Fitting a minibinder to a Myb/SANT-like domain-containing protein

A protein surface that mixes aromatic rings, small aliphatic groups and charged side chains poses an awkward chemical problem. A partner has to cover the greasy parts closely without stranding polar groups away from water. The target here, a Myb/SANT-like domain-containing protein from the fungal family Ophiostomataceae, presented such a surface. Every structure and outcome described below comes from computation, and none was measured.

The target sequence: MAKKNKNKGIASKLWEEYYNEDELGHWQRLLSVLGIDGHFSSKTQCKKALRGVWVNIRDFLQAAAADKTVPRHRNRRALAYYTETTGRYFARSRIVSGSPLAALMATID

The starting binder sequence: LAAVLFIIFLFLQQSPPSGNLERIFEEALAALEKAESPEERAEILENFIDDFAEERERRRRRQ

Structure prediction before any mutation:
């Protein structure tokens, strides 16, 4: 039976794929989830691409849950205004430094 | 599902799963497999992030 490990499921297979990716692959995948296409051949290039990305993190999480691309704001000020008027804050202390996600958080204060 | 699981992976790759972190992850995974809507998946993800942050803070204080 090809699926003798039925408890493993799709989530377990995806986890193995992510675990087997290298660090650059994880940075590239984050950019892909954000809908940012391009040739990113280094972590530095990925970080540079993320510096121009203005997204509300709670909106990003919800879009990811719906398999959609999060809407981006024009600039840091537009993001800050949106976050303030909607109350959709996300505490930076929840993110471990060095993660690709931490780089995204650094742009949204 | 794929994007949500990748986000959870990003949180966990910086902290080896053991004890409470393993339980928190396994609870999130089980819930995601049962989830039927984007709203349920979003709630599960936010709950995971809250639980992960609390456990990480507790471990930091008790080093």

The binder had 63 residues and three helices. Its first helix lay against the target's Trp15, Tyr18 and nearby hydrophobic residues, its second touched Ala11 and Trp15, and its third ran past Leu61 toward Arg94 and Val96. At each step a script made one or more swaps in the baseline, meaning the best binder so far, and the variant was compared with that baseline.

Step 1 combined p.Leu10Phe, p.Arg41Thr and p.Glu46Gln. Leu10 had rested on the target's Pro100, Arg41 had hydrogen-bonded to the backbone of target Ala65, and Glu46 had grazed target Arg58 and Leu61. The variant ranked far worse. It could not be placed reliably on the target, so the damage could not be traced to any one swap.

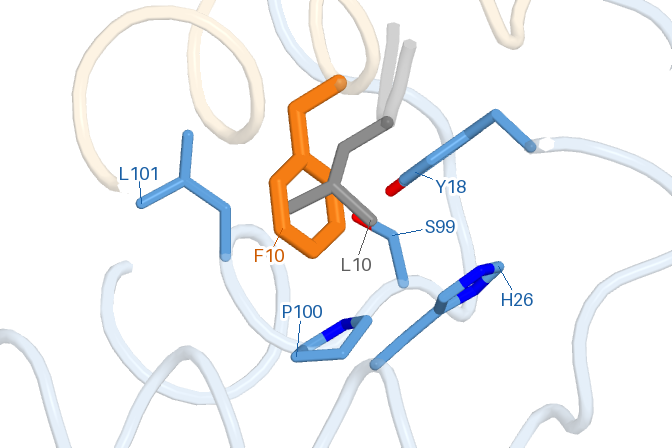
The p.Leu10Phe swap near target Tyr18, His26 and Pro100, with the old side chain gray, the new one orange and target residues blue. Here and below, any dashes link polar atoms that lie close in one sampled model; the text follows the consensus of the predictions, so the two can differ.

Step 2 tried p.Ala30Glu, p.Arg41Tyr and p.Asp50Glu. Ala30 had no lasting partner, Arg41 held the target's Ala65, and Asp50 formed a salt bridge with target Arg94. The calculation strongly disfavored the set and found no dependable binding arrangement. Disturbing both polar links may have contributed, though neither change was isolated.

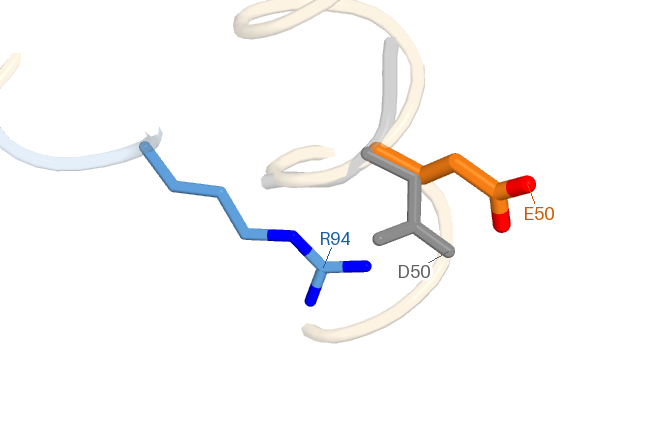
The p.Asp50Glu swap beside target Arg94, with the variant laid onto the earlier design's pose.

Step 3 brought p.Phe6His, p.Phe9Val and p.Arg56Ile. Phe6 had lain against the target's Tyr18, His26, Arg29 and Leu30, Phe9 against its Trp15, Tyr18, Tyr19 and His26, and Arg56 against its Val96. These swaps were predicted to destabilize the complex greatly. No clear docking emerged, perhaps because neighboring hydrophobic contacts on the first helix were altered together.

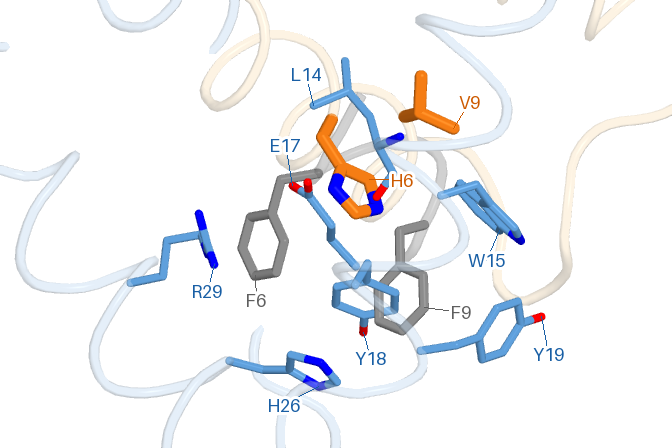
The p.Phe6His and p.Phe9Val swaps among target Trp15, Tyr18, Tyr19, His26 and Arg29.

Step 4 made p.Leu1Asn, p.Gln14Ser and p.Ala42Leu. The backbone of Leu1 had hydrogen-bonded to target Asp67, the loop residue Gln14 had touched target Val96, and Ala42 on the third helix had met target Gln62. This variant ranked far better and became the baseline, with all three swaps carried forward. Leu42 reached the target's Leu61 as well as Gln62, while Asn1 and Ser14 made only glancing contacts. The binder shifted, bringing Phe6 to target Val33, Phe9 to target Leu14 and Phe11 to target Phe90, although Ala2 and Leu5 gave up contacts. The larger leucine plausibly filled space that alanine had left open, but the credit belongs to the set.

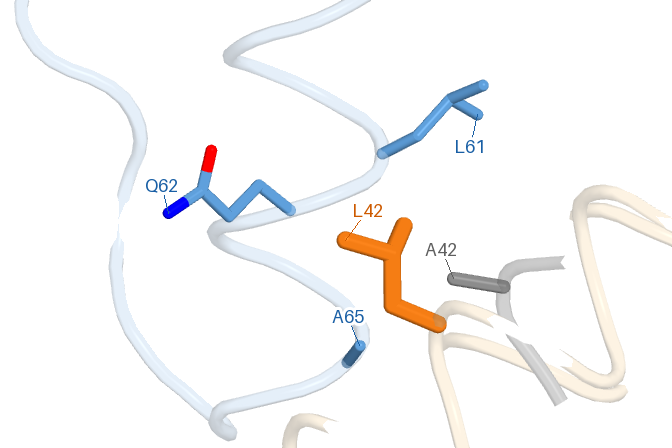
The p.Ala42Leu swap beside target Leu61, Gln62 and Ala65.

Step 5 introduced p.Ile7Leu, p.Leu29Met and p.Leu42Met. Ile7 had sat against the target's Phe60 and Leu61, Leu29 against its Ala11, and Leu42 against its Leu61 and Gln62. The result was heavily disfavored. Both methionines kept those partners, but Leu7 lost steady contact, the binder moved, and Phe6, Leu10 and Phe11 each lost some packing. Isoleucine's branching may have mattered, since equally greasy side chains can differ in fit.

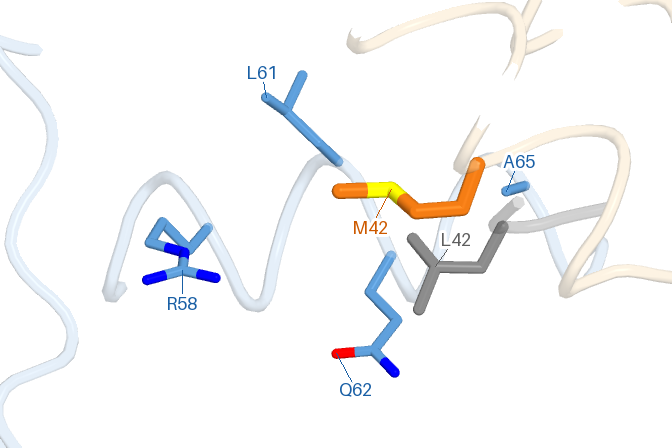
The p.Leu42Met swap with target Arg58, Leu61, Gln62 and Ala65.

Step 6 was p.Phe11Leu alone, replacing a first-helix ring nestled among the target's Phe90, Arg94, Ile95 and Leu101. It ranked worse. Leucine only brushed target Ile95, Val96 and Leu101, which suggests it was too small to fill the space the ring had occupied.

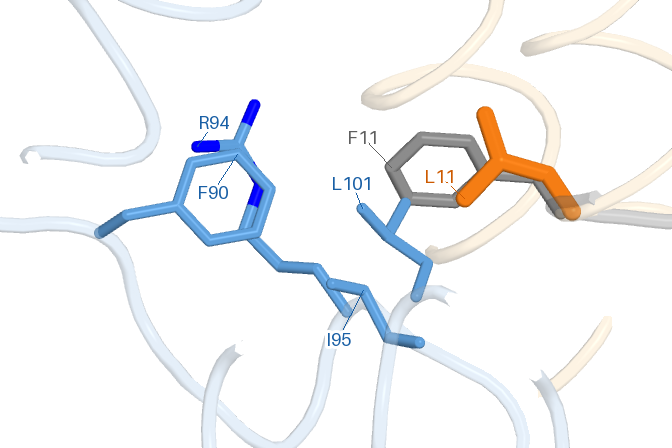
The p.Phe11Leu swap among target Phe90, Arg94, Ile95 and Leu101.

Step 7 joined p.Phe25Val, p.Pro38Glu and p.Leu45Phe, at positions that had touched the target's Ala11, Ala66 and Leu61, respectively. A large destabilization of the complex was predicted. With no trustworthy placement of the binder, there were no new contacts to explain it.

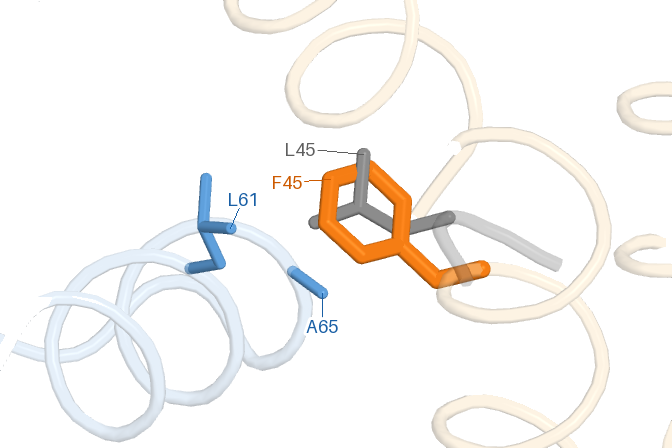
The p.Leu45Phe swap next to target Leu61 and Ala65.

Step 8 tested p.Glu26Phe on the second helix, where glutamate had leaned on target Ala11. The calculation disfavored it. The ring met the same alanine, while elsewhere Phe6 left target Tyr18 and Phe52 left target Val96. New contacts from the binder's Ala3 and Ile49 apparently did not compensate, and the added hydrophobic bulk had found no new partner.

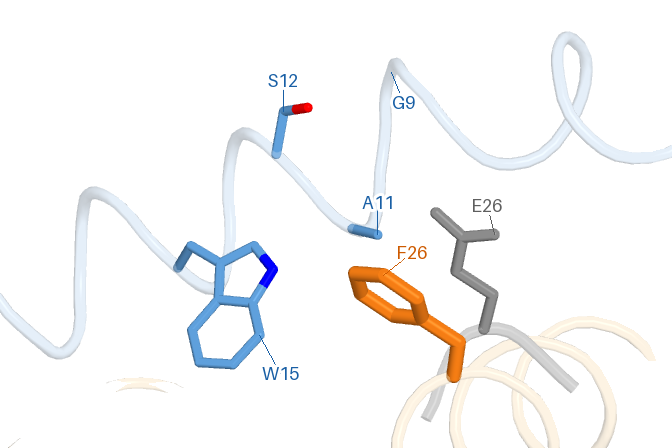
The p.Glu26Phe swap near target Gly9, Ala11, Ser12 and Trp15.

Step 9 applied p.Leu12Met, p.Phe25Gly and p.Arg41Pro. Leu12 had contacted the target's Trp15, Phe25 its Ala11, and Arg41 its Ala65. The design ranked far below the baseline. Met12 kept its partner, but Gly25 made no lasting contact, Pro41 lost the hydrogen bond, and the binder shifted. Glycine and proline both tend to weaken helices, so the binder's own fold may have suffered too.

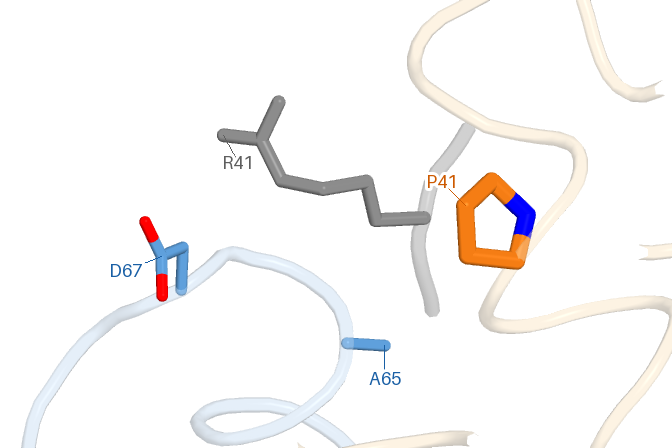
The p.Arg41Pro swap beside target Ala65 and Asp67.

Step 10 combined p.Phe9Trp, p.Phe25Ile and p.Leu45Val. Phe9 had covered the target's Leu14, Trp15 and Tyr18, with Phe25 on its Ala11 and Leu45 on its Leu61. The combination was strongly disfavored. Trp9 met target Tyr18, His26 and Pro100, Ile25 kept its contact, and both Val45 and Ile49 lost hold of target Leu61. An oversized ring in one place and a shortened side chain in another could each have hurt.

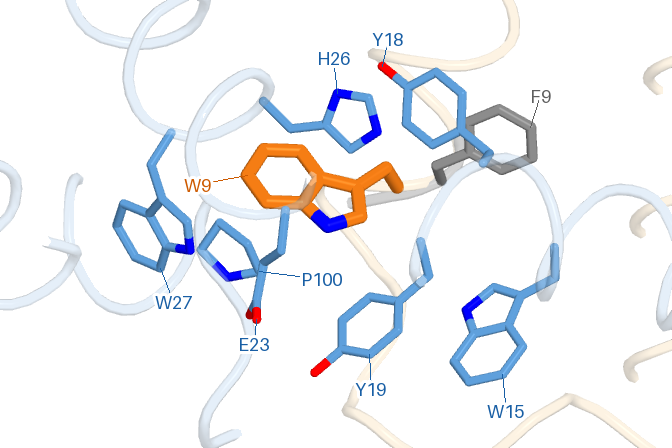
The p.Phe9Trp swap among target Trp15, Tyr18, His26 and Pro100.

Step 11 made p.Phe6Leu, p.Phe9Asn and p.Leu42Ile. Phe6 had spanned the target's Tyr18, Arg29, Leu30 and Val33, Phe9 its Leu14, Trp15 and Tyr18, and Leu42 its Leu61 and Gln62. The complex was predicted to be much less stable. Ile42 kept its partners, but Leu6 retained only target Val33 and Asn9 had no steady contact. Lost hydrophobic coverage along the first helix was the likeliest cause.

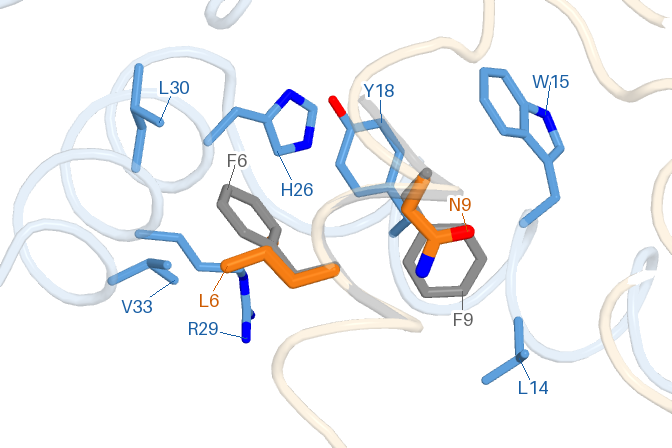
The p.Phe6Leu and p.Phe9Asn swaps with target Trp15, Tyr18, Arg29, Leu30 and Val33.

Step 12 tried p.Ala3Ser, p.Val4Leu and p.Ile49Ser. Ala3 had touched the target's Ala64, Val4 its Ala65, and Ile49 its Leu61 and Phe90. The variant ranked far worse. Ser3 gained a hydrogen bond to target Asp67 and Leu4 kept its contact, but Ser49 met only target Arg94, and Ile7 slipped off target Leu61. New polar links, including a salt bridge from Glu46 to target Arg58, seemingly could not repay the lost nonpolar packing.

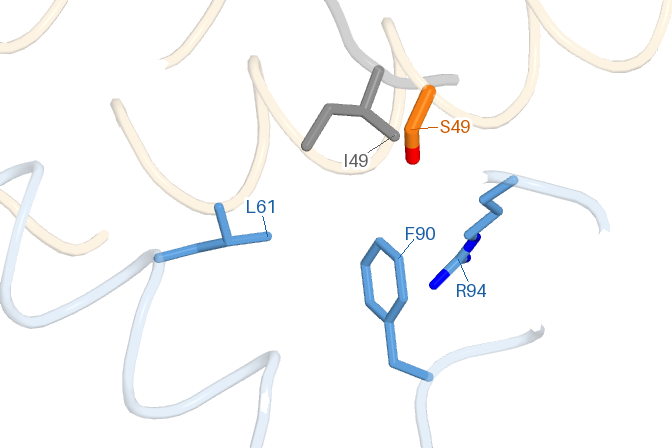
The p.Ile49Ser swap near target Leu61, Phe90 and Arg94.

Step 13 brought p.Ser15Ala, p.Asp50Glu and p.Asp51Arg. Ser15 had skimmed target Trp15, Asp50 had paired with target Arg94, and Asp51 had no regular partner. The ranking was essentially unchanged, and the baseline stayed. Glu50 hardly reached the arginine, so the salt bridge looked dispensable in this setting. That also made p.Asp50Glu a less likely sole cause of the result in step 2.

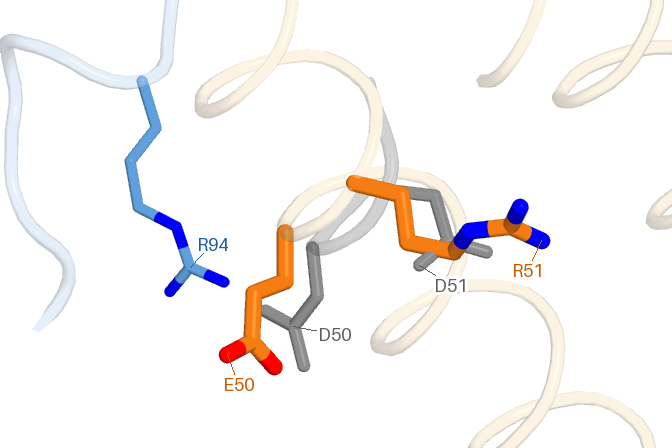
The p.Asp50Glu and p.Asp51Arg swaps with target Arg94.

Step 14 reversed a charge with p.Arg56Glu. This third-helix arginine had hydrogen-bonded to the backbone of target Ser93 and lain across target Val96. The swap was predicted to destabilize the complex. Glu56 kept neither contact, probably because glutamate is shorter and cannot donate a hydrogen bond to a backbone carbonyl.

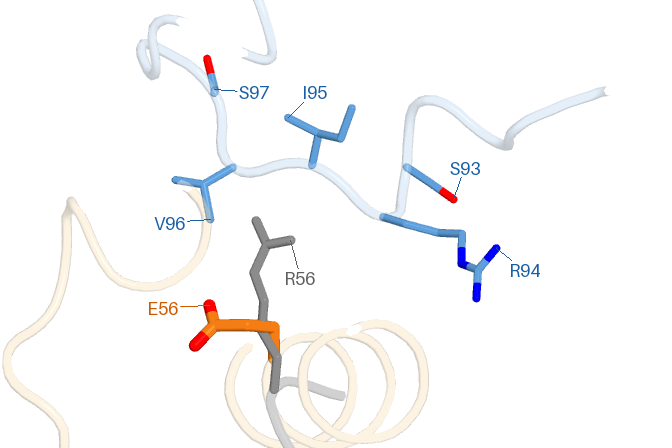
The p.Arg56Glu swap beside target Ser93, Arg94 and Val96.

Step 15 tested p.Leu42Phe, where leucine had covered the target's Leu61 and Gln62. The calculation showed no real preference, and leucine was retained. The ring kept the same partners, suggesting that this spot had room for extra bulk but offered little reward for it.

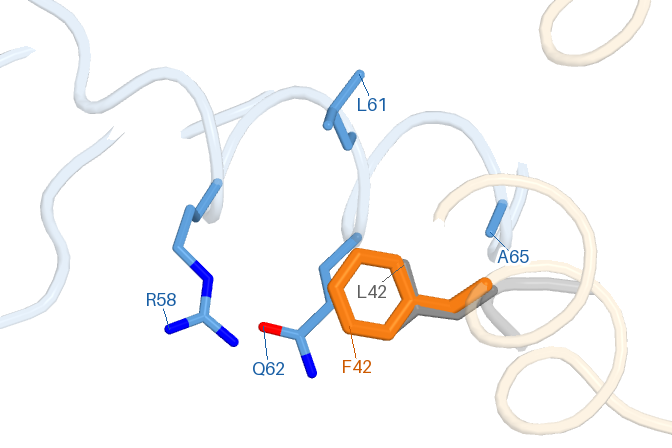
The p.Leu42Phe swap with target Arg58, Leu61, Gln62 and Ala65.

Step 16 made p.Phe11Gln, again replacing the ring held by the target's Phe90, Arg94, Ile95 and Leu101. It was sharply disfavored. Gln11 formed a hydrogen bond to the backbone of target Arg94 but gave up the ring's packing. Together with the milder loss for leucine, this implied that the position needed both size and hydrophobicity.

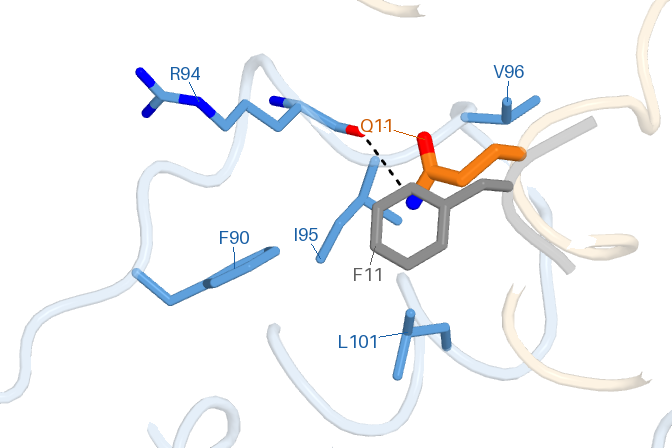
The p.Phe11Gln swap among target Phe90, Arg94, Ile95 and Leu101.

Step 17 made p.Phe9Leu, replacing the ring that lay on the target's Leu14, Trp15 and Tyr18. It was predicted to stabilize the complex and became the baseline. Leu9 kept target Trp15 and Tyr18, and the binder's Leu10 now reached that tyrosine too. A more compact hydrophobic group may have let the helix settle closer to the target's rings. Valine, asparagine and tryptophan had appeared here only in much worse variants, though always alongside other swaps.

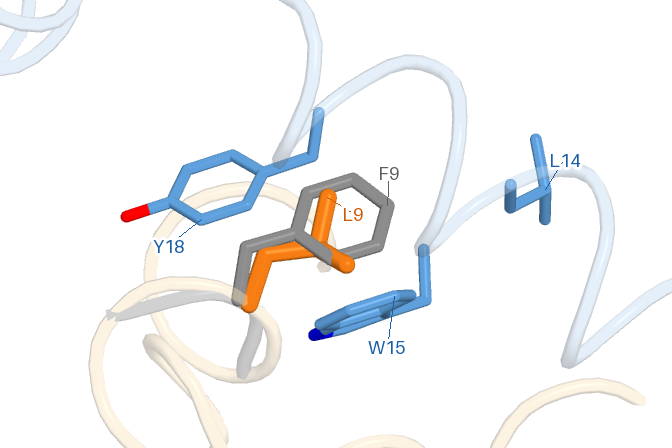
The p.Phe9Leu swap beside target Leu14, Trp15 and Tyr18.

Step 18 tried p.Pro38Met near the start of the third helix, where proline had touched target Ala66. It ranked far worse. Met38 reached both Ala65 and Ala66 on the target, so the contacts did not explain the loss. Proline often suits the first turn of a helix, and its rigidity may have been useful here.

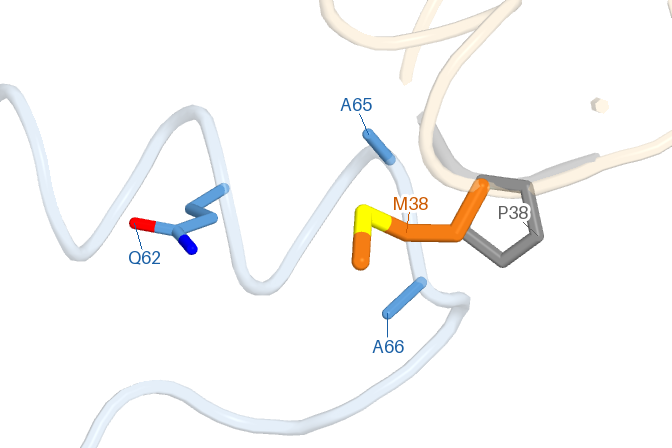
The p.Pro38Met swap near target Gln62, Ala65 and Ala66.

The best design overall was the baseline from step 17, carrying p.Leu1Asn, p.Phe9Leu, p.Gln14Ser and p.Ala42Leu. It ranked far better than the starting binder, and its interface was predicted with confidence.

Its sequence: NAAVLFIILLFLQSSPPSGNLERIFEEALAALEKAESPEERLEILENFIDDFAEERERRRRRQ

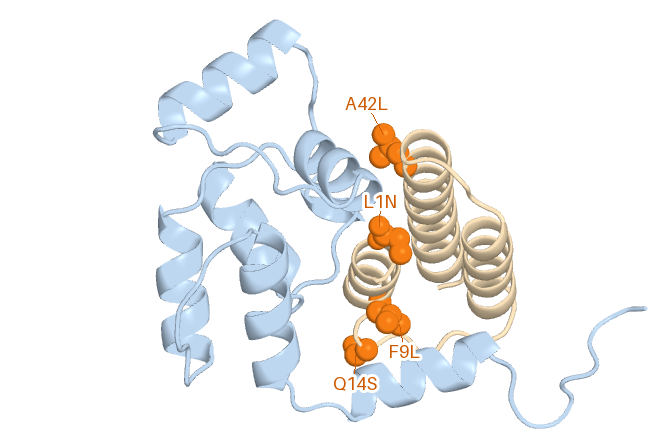
The whole final complex, with the target pale blue, the binder pale orange and the side chains that differ from the start as orange spheres.

For this target, the predictions favor a hydrophobic first helix with each side chain sized to its site. The clearest evidence is for phenylalanine at binder position 11, against the target's Phe90, Ile95 and Leu101, and leucine at position 9, against its Trp15 and Tyr18. The same phenylalanine-to-leucine swap thus had opposite effects two residues apart. Combined swaps also support, less directly, keeping the binder's Phe6 and Ile7.

On the third helix, the predictions favor Pro38 at the start and Arg56 reaching the backbone of target Ser93. Between them, they point to nonpolar cover for target Leu61, with leucine or phenylalanine at binder position 42 and, judging from combined swaps, Leu45 and Ile49. The binder's Phe25 and Arg41 are sensible to keep, although neither was tested alone, while its Asp50 salt bridge appears more negotiable. The changes to avoid are polar groups in the hydrophobic sites, a negative charge at position 56, an aromatic ring at position 26 and probably glycine or proline within a helix. In these models, a new hydrogen bond did not make up for lost hydrophobic fit.